How does a small helical protein hold on to a surface where carboxylates and arginines lie among aromatic and aliphatic side chains? Charged groups give up water reluctantly and need suitable partners, while nonpolar groups need a close fit. That is the problem posed by this site on an ArsR family transcriptional regulator from Halobacteria. Everything said here about binding, structures and outcomes alike, comes from computed predictions rather than measurements.

The target sequence is: MDSEERVRAVTETLTEPRDASWAAEQAKVDYKTARKYLEKFVADGRLRTVENDRTTRYYPNPRRQFFAELENLAATHTKAELTDELIAMSERIEAWQETYEVADAGELRTTLDESLSVEKRRERERVVDDWEYTERVRTLVRHAIRLYDDLERFAATNSPAAVGAGGDG

The starting binder, 66 residues in three helices, is: SLFEQASRVLRRLRRRAGRTGDDQYVYLELRLARAVARLRRARDARDDDEAERAEFEVEVIVRQGR

Structure prediction before any mutation:
């Protein structure tokens, strides 16, 4: 694995902004190498920066991150597989709606204020978390299905024909 | 084991995604799941270079998701 790959892996999975020294340590590269690639990724639009007390910190660009995840879904699944996952997630949500007689996870969360046994509270807390997660993944999968043909076309153009008419003029 | 650690972090990331409403945890959970699958395939194929790459990615994500 080369230095650029290591720095990319460290910084593109961040959940909070980090400085160049931290990234260098995690990627096991020297500071100058880490800073070089971090600045390259900022210029490429992969990372954003925030300035705090004379320190530059880096974090993933949300728009680029979103499309990267759609590309990954399309690259690792067929459209039919994503459609099956969408259906399965929708059925899971419907089962929760029936079981708890609520419209959504937010409504279920309000029932945690009720007098419940410890076991019932733990179960509902788990369901609320799983339901909210499922809703978010379902949204992402729906986007990947809608854009599937475009995402596949972009992946297939690794060496696009850049030659215009090719005429001598 | 690294797979046991990854399984625990996957569950933690899923819970954080649900609790916070922050898509960062969804993306990270999905990336970890793919990296683990990639590592399993690389080891089954005895592709040491690919296994090293996948293992690094799993370790980086596990570290970020704690």
């Amino acid at each position: 694995m080369d230095s650029e790959e290591r720095v990319r892996a460290v910084t593109e999975t961040l959940t909070e902004p980090r400085d160049a020294s931290w990234a260098a340590e995690q990627a096991k590269v020297d500071y100058k190498t880490a800073r070089k690639y971090l600045e390259k990724f900022v210029a490429d639009g992969r990372l954003r920066t925030v300035e705090n007390d004379r320190t530059t910190r880096y974090y993933p660009n949300p728009r680029r991150q979103f499309f990267a995840e759609l590309e990954n879904l399309a690259a690792t699944h067929t459209k039919a597989e994503l459609t099956d996952e969408l259906i399965a997630m929708s059925e899971r949500i419907e089962a929760w709606q029936e079981t708890y007689e609520v419209a959504d996870a937010g409504e279920l969360r309000t029932t945690l204020d009720e007098s419940l046994s410890v076991e019932k509270r733990r179960e509902r807390e788990r369901v609320v978390d799983d339901w909210e997660y499922t809703e978010r993944v379902r949204t992402l999968v729906r986007h990947a299905i809608r854009l599937y043909d475009d995402l596949e076309r972009f992946a297939a153009t690794n060496s696009p024909a850049a030659v215009g008419a090719g005429g001598d003029g | 084991s690294l797979f046991e650690q990854a399984s625990r972090v996957l569950r933690r990331l899923r819970r954080r995604a649900g609790r916070t409403g922050d898509d960062q945890y969804v993306y990270l959970e999905l990336r970890l799941a793919r990296a683990v699958a990639r590592l399993r395939r690389a080891r089954d194929a005895r592709d040491d270079d690919e296994a090293e790459r996948a293992e690094f990615e799993v370790e980086v994500i596990v570290r970020q998701g704690r």

At the outset, the binder's first helix lies by the target's Asp129, Asp130 and Tyr133. Its second touches target residues including Thr15, Glu69 and Arg136, and its third covers the target's N-terminal region. Every mutation is in the binder, and each mutant is built on and compared with the running best.

A17W+R34Y is predicted to destabilize the complex. Trp17 lies against the target's Glu132, Tyr133 and Arg136, which alanine at most grazed. Tyr34 reaches the target's Leu73, His77 and Glu85, but gives up arginine's salt bridge to Glu69, and the backbone of the binder's Gly21 loses its hydrogen bond to target Arg136. The added bulk may not repay those polar losses, though neither mutation can be blamed alone.

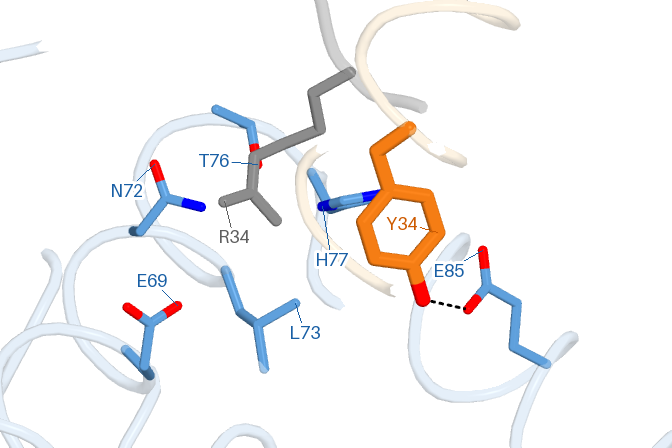
R34Y is shown near the target's Glu69, His77 and Glu85, with the old side chain gray, the new one orange and target residues blue. Each close-up shows one of several predicted models, with close polar atoms joined by dashes; the text goes by what most predictions agree on, which may be fewer bonds.

With R14L+G21M, predicted affinity is far lower. Arg14 paired with the target's Asp130 and rested on Tyr133, whereas leucine finds no lasting partner. Met21 keeps the backbone hydrogen bond to target Arg136, but the binder shifts its pose and either mutation could be responsible.

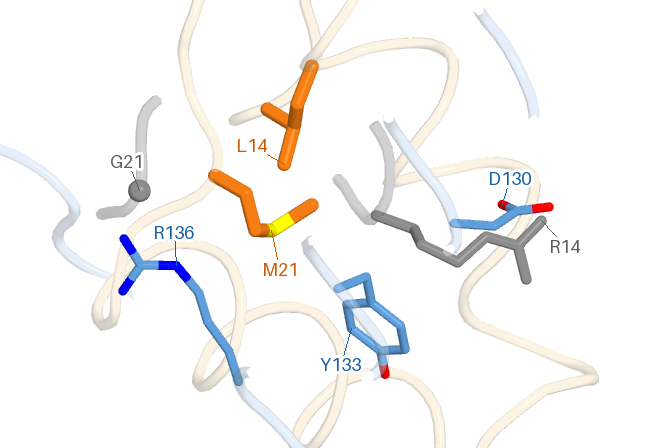
R14L+G21M is shown with the target's Asp130, Tyr133 and Arg136.

D23H is predicted to be tolerated, with no real change. Aspartate formed a salt bridge with the target's Arg136, and histidine makes no steady contact. That ion pair seems dispensable, perhaps because water competes well for both charges.

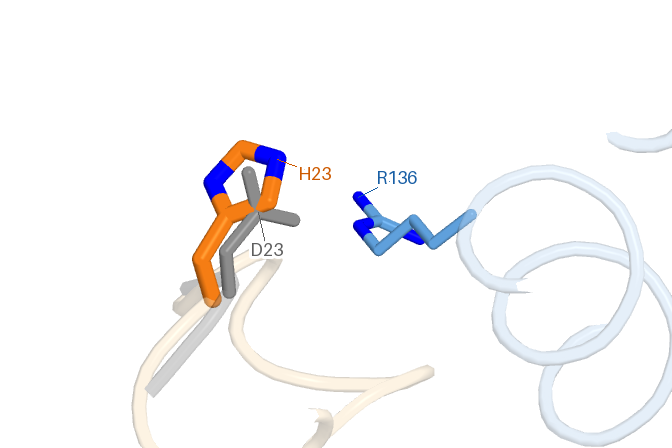
D23H is shown with the target's Arg136.

R53K leaves predicted affinity about the same. Lysine lies on the target's Met1 as arginine did, but the salt bridge to target Glu5 disappears, apparently at little cost.

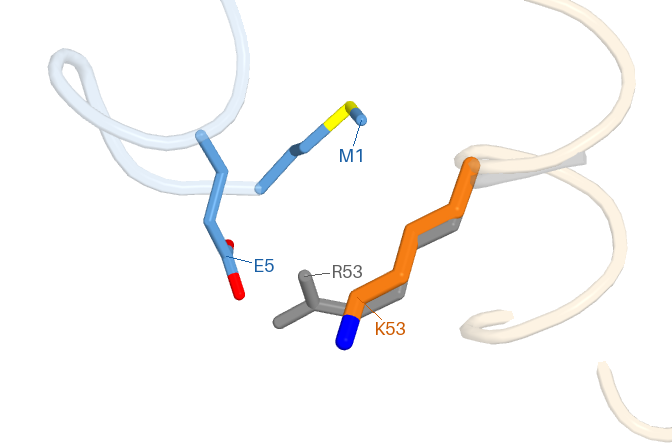
R53K is shown with the target's Met1 and Glu5.

E29A is predicted to stabilize the complex. Glutamate, in the second helix, both touched and hydrogen-bonded to the target's Tyr133. Alanine keeps only the nonpolar contact, while the binder's Val60 gains contact with target Thr13. Plausibly, pulling a carboxylate out of water beside that ring costs more than its hydrogen bond returns. This mutant becomes the running best.

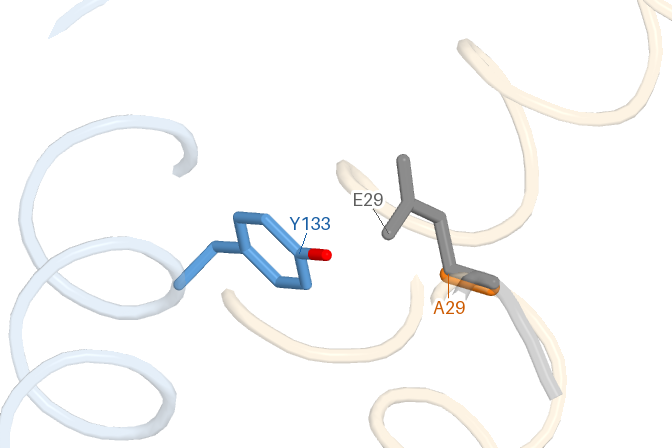
E29A is shown with the target's Tyr133.

Q5E+Q24R is predicted to be neutral. Position 5 has no steady target contact before or after. Arg24 stays against the target's Thr15 and trades glutamine's hydrogen bond to Gln65 for one to the Thr15 backbone, which looks like an even exchange.

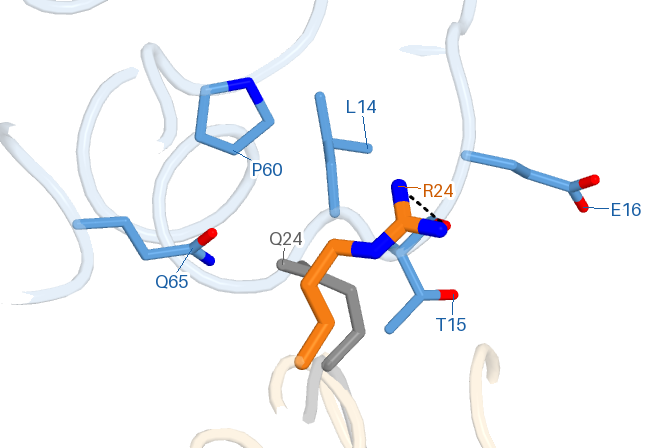
Q24R is shown among the target's Leu14, Thr15 and Gln65.

Q64N is about as likely to bind, by the model, as the running best. The shorter amide still meets the target's Trp22 but loses glutamine's contact and hydrogen bond with Thr13, so those appear to add little here.

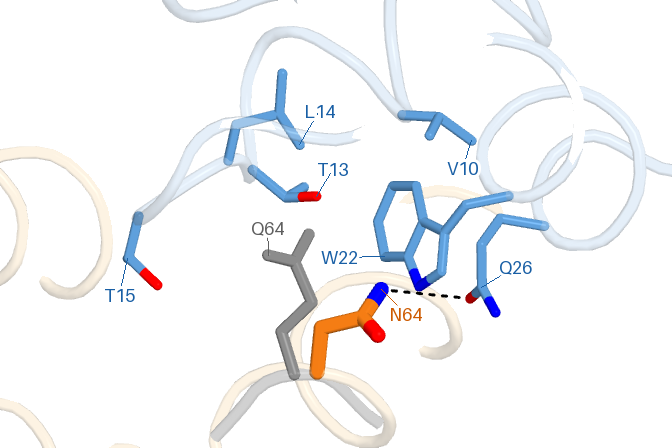
Q64N is shown with the target's Thr13, Trp22 and Gln26.

R31M+F56I is a poorer predicted binder. Arg31, which in the running best forms a salt bridge with the target's Glu12, becomes a methionine that only skims the surface. Phe56, in the third helix, spanned the target's Met1, Arg6, Ala9, Val10 and Ala27, while isoleucine reaches only Met1. Both losses could matter.

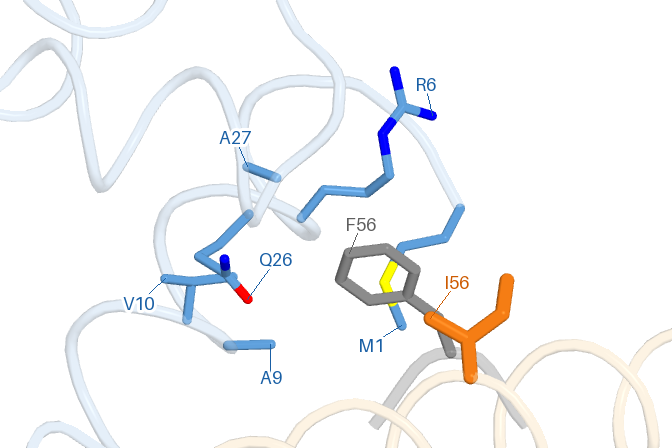
F56I is shown with the target's Met1, Arg6, Ala9, Val10 and Ala27.

R14E is predicted to be severely damaging. Glutamate rests on the target's Tyr133 just as arginine does in the running best, so the local contacts do not explain the result. Farther off, the binder's Gln24, Tyr25 and Phe56 lose their links to the target's Gln65, Thr15 and Ala27, respectively, which may reflect a change in seating.

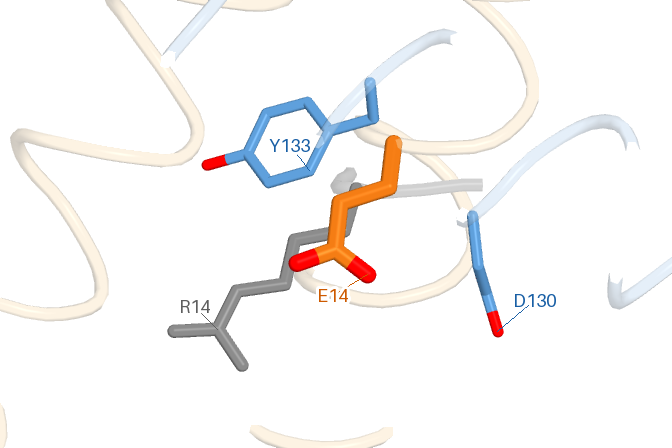
R14E is shown with the target's Asp130 and Tyr133.

For F56E, predicted affinity is lower. Glutamate hardly reaches even the target's Met1, abandoning the patch the ring covered, and the binder's Val60 comes away from target Val10 and Thr13. This single mutation suggests that the ring helps seat the third helix on a largely nonpolar surface ill suited to a carboxylate.

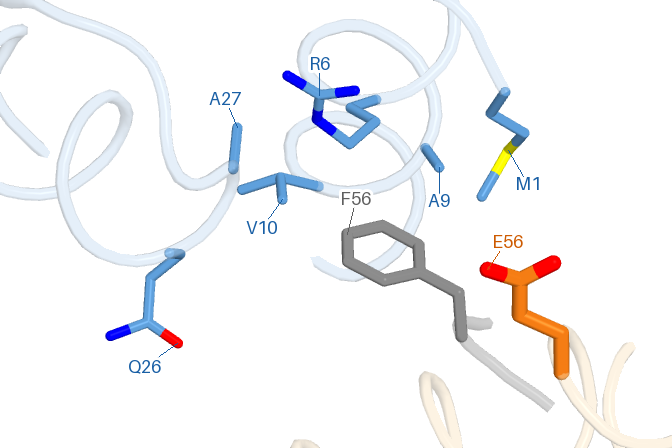
F56E is shown with the target's Met1, Arg6, Ala9 and Val10.

R15E+G18N is less likely to bind, by the model. Arg15 lay along the target's Arg126 and Asp129, and glutamate now puts negative charge close to that aspartate. Asn18 adds hydrogen bonds to target Arg136 and the backbone of Asp129 and Tyr133, but the binder's Gly21 loses its own bond to Arg136. Repulsion or crowding could outweigh the gains.

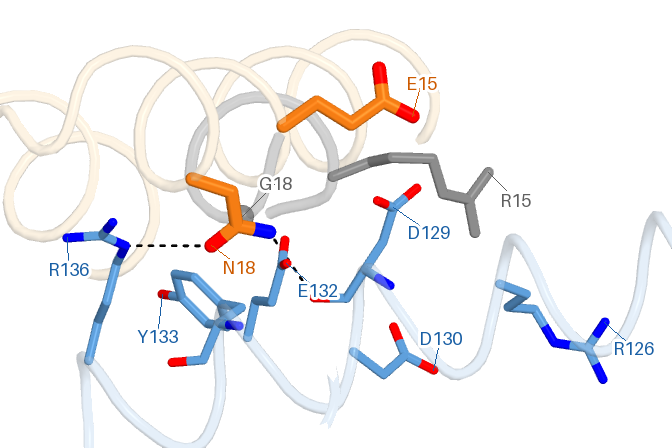
R15E+G18N is shown with the target's Arg126, Asp129, Tyr133 and Arg136.

F56W is predicted to be tolerated, without gain. The indole covers the target's Met1, Arg6, Ala9 and Val10, missing only Ala27 from phenylalanine's footprint. A broad aromatic face seems to be what this patch rewards.

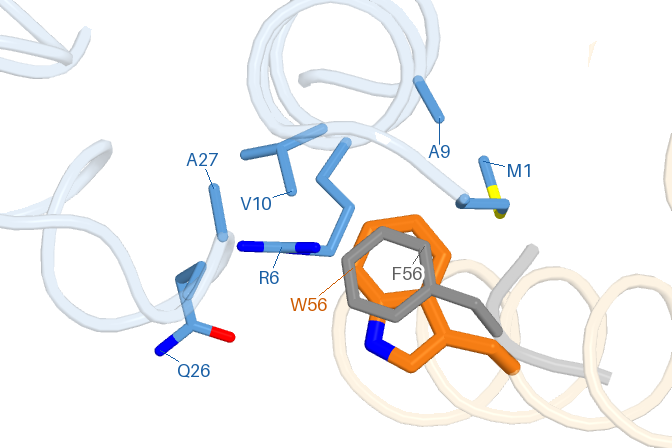
F56W is shown with the target's Met1, Arg6, Ala9, Val10 and Ala27.

G18H+D23E is predicted to destabilize the complex greatly. Where glycine only brushed the target, His18 hydrogen-bonds to its Arg109 and Glu132, and Glu23 preserves the salt bridge to target Arg136. The binder's Gln24 loses its bond to target Gln65, but the contacts hardly explain so large a drop. Position 18 may have little room, though it is not changed alone.

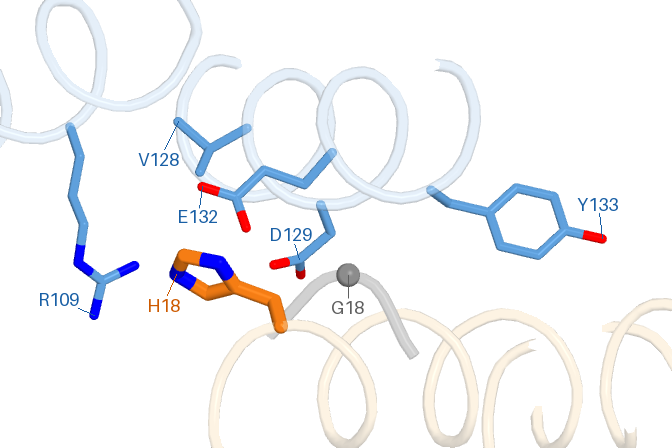
G18H is shown with the target's Arg109, Glu132 and Tyr133.

G21D+I61Q gives a lower predicted affinity. In the binder's loop, Asp21 loses glycine's backbone hydrogen bond to target Arg136, although the backbones of binder Ala17 and Thr20 take up that arginine. Gln61 touches the target's Thr13 as isoleucine did. The cost may lie in losing a flexible glycine, in making a nonpolar contact polar, or both.

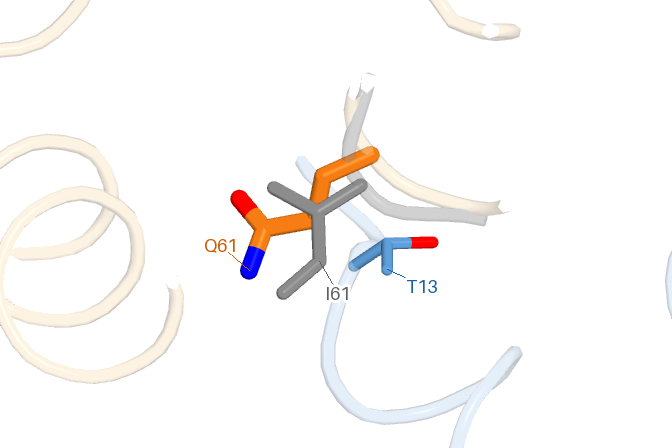
I61Q is shown with the target's Thr13.

Y27E+F56R is far less likely to bind, by the model, and cannot be placed on the target with confidence. Tyr27 lay on the target's Gln65, Glu69 and Leu140, and Phe56 on the patch around Ala9. Replacing both rings with charges presumably removes support from two helices at once.

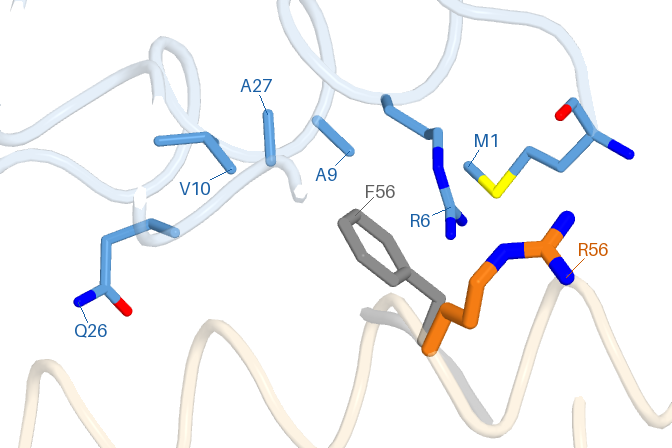
F56R is shown near the target's Met1, Arg6 and Ala9, with the mutant laid onto the earlier design's pose.

Y25L+E57F is predicted to be advantageous. Leu25 keeps tyrosine's contact with the target's Thr15. Glu57 had no steady partner, whereas Phe57 lies across the target's Ala9, Glu12 and Thr13, extending the covered surface beside the binder's Phe56. The binder's Glu52 also gains a hydrogen bond to the backbone of target Met1, while its Arg31 trades the salt bridge with target Glu12 for a bond to that residue's backbone. The new ring is a plausible source of the gain, but the credit belongs to the pair. Both mutations join E29A in the running best.

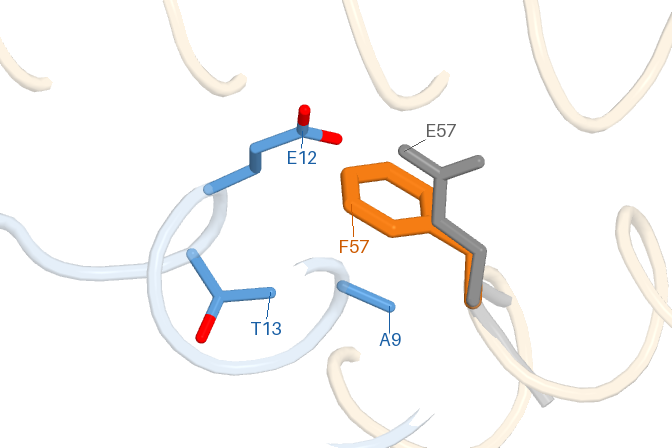
E57F is shown with the target's Ala9, Glu12 and Thr13.

A17E is a poorer predicted binder. Alanine now sits against the target's Tyr133, and glutamate keeps no steady contact. The binder's Arg19 also loses its salt bridge to target Asp129, and its Leu30 leaves target Val137. A small nonpolar side chain seems to fit this spot better.

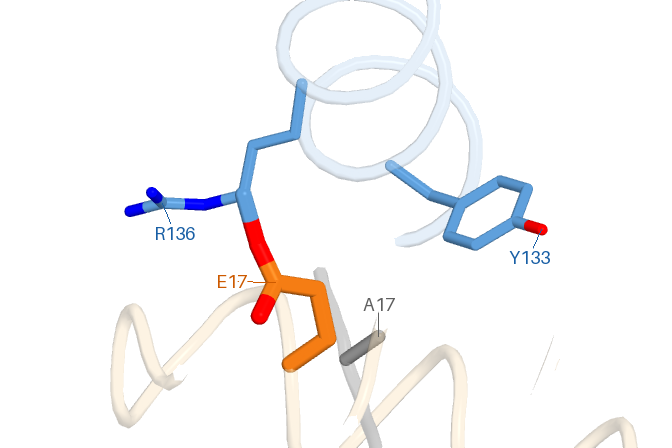
A17E is shown with the target's Tyr133 and Arg136.

R14E, made on this newer running best, leaves predicted affinity essentially unchanged. Either side chain rests on the target's Tyr133, and the binder's Gln64 loses contact with target Trp22. The same mutation was severely damaging before, so its effect depends on context. Perhaps the interface with Leu25 and Phe57 absorbs the disturbance better.

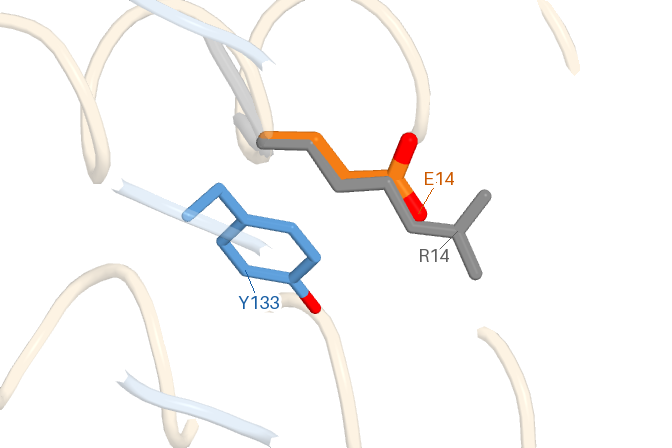
R14E is shown with the target's Tyr133.

The best design overall carries Y25L+E29A+E57F. It is a far better predicted binder than the starting design, and its interface is modelled with confidence.

Its sequence is: SLFEQASRVLRRLRRRAGRTGDDQLVYLALRLARAVARLRRARDARDDDEAERAEFFVEVIVRQGR

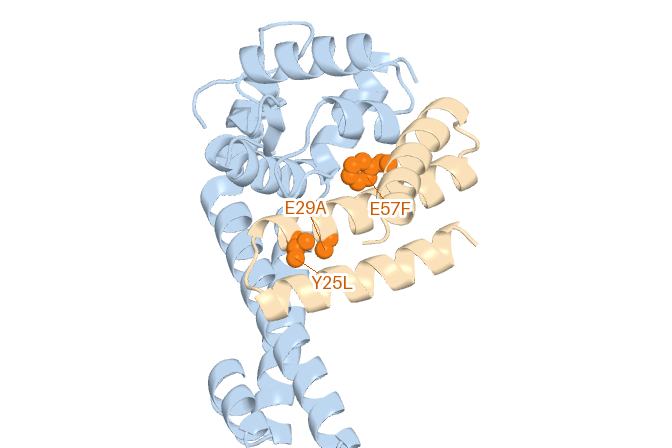
The whole final complex is shown with the target pale blue, the binder pale orange and the side chains that differ from the start as orange spheres.

What, then, does this target want? The predictions favor aromatic cover on its N-terminal helix: phenylalanine or tryptophan at binder position 56 and, on the evidence of a paired change, Phe57 together with Leu25. Against the target's Tyr133, they favor alanine over glutamate at binder positions 17 and 29.

They also favor keeping the binder's Tyr27 against target Leu140, Ile61 against Thr13, Arg15 near Asp129, Arg31 and Arg34 near Glu69, and the glycines at binder positions 18 and 21, although all of these are changed only in pairs. Arginine is the safer choice at binder position 14, while positions 23, 24, 53 and 64 each accept another polar side chain.

The predictions disfavor charge in place of the aromatic rings, extra carboxylates near the target's Asp129 and Tyr133, and larger side chains at the end of the binder's first helix. At this site, an added hydrogen bond is a poor guide to predicted affinity, and a close nonpolar fit appears to be a better one.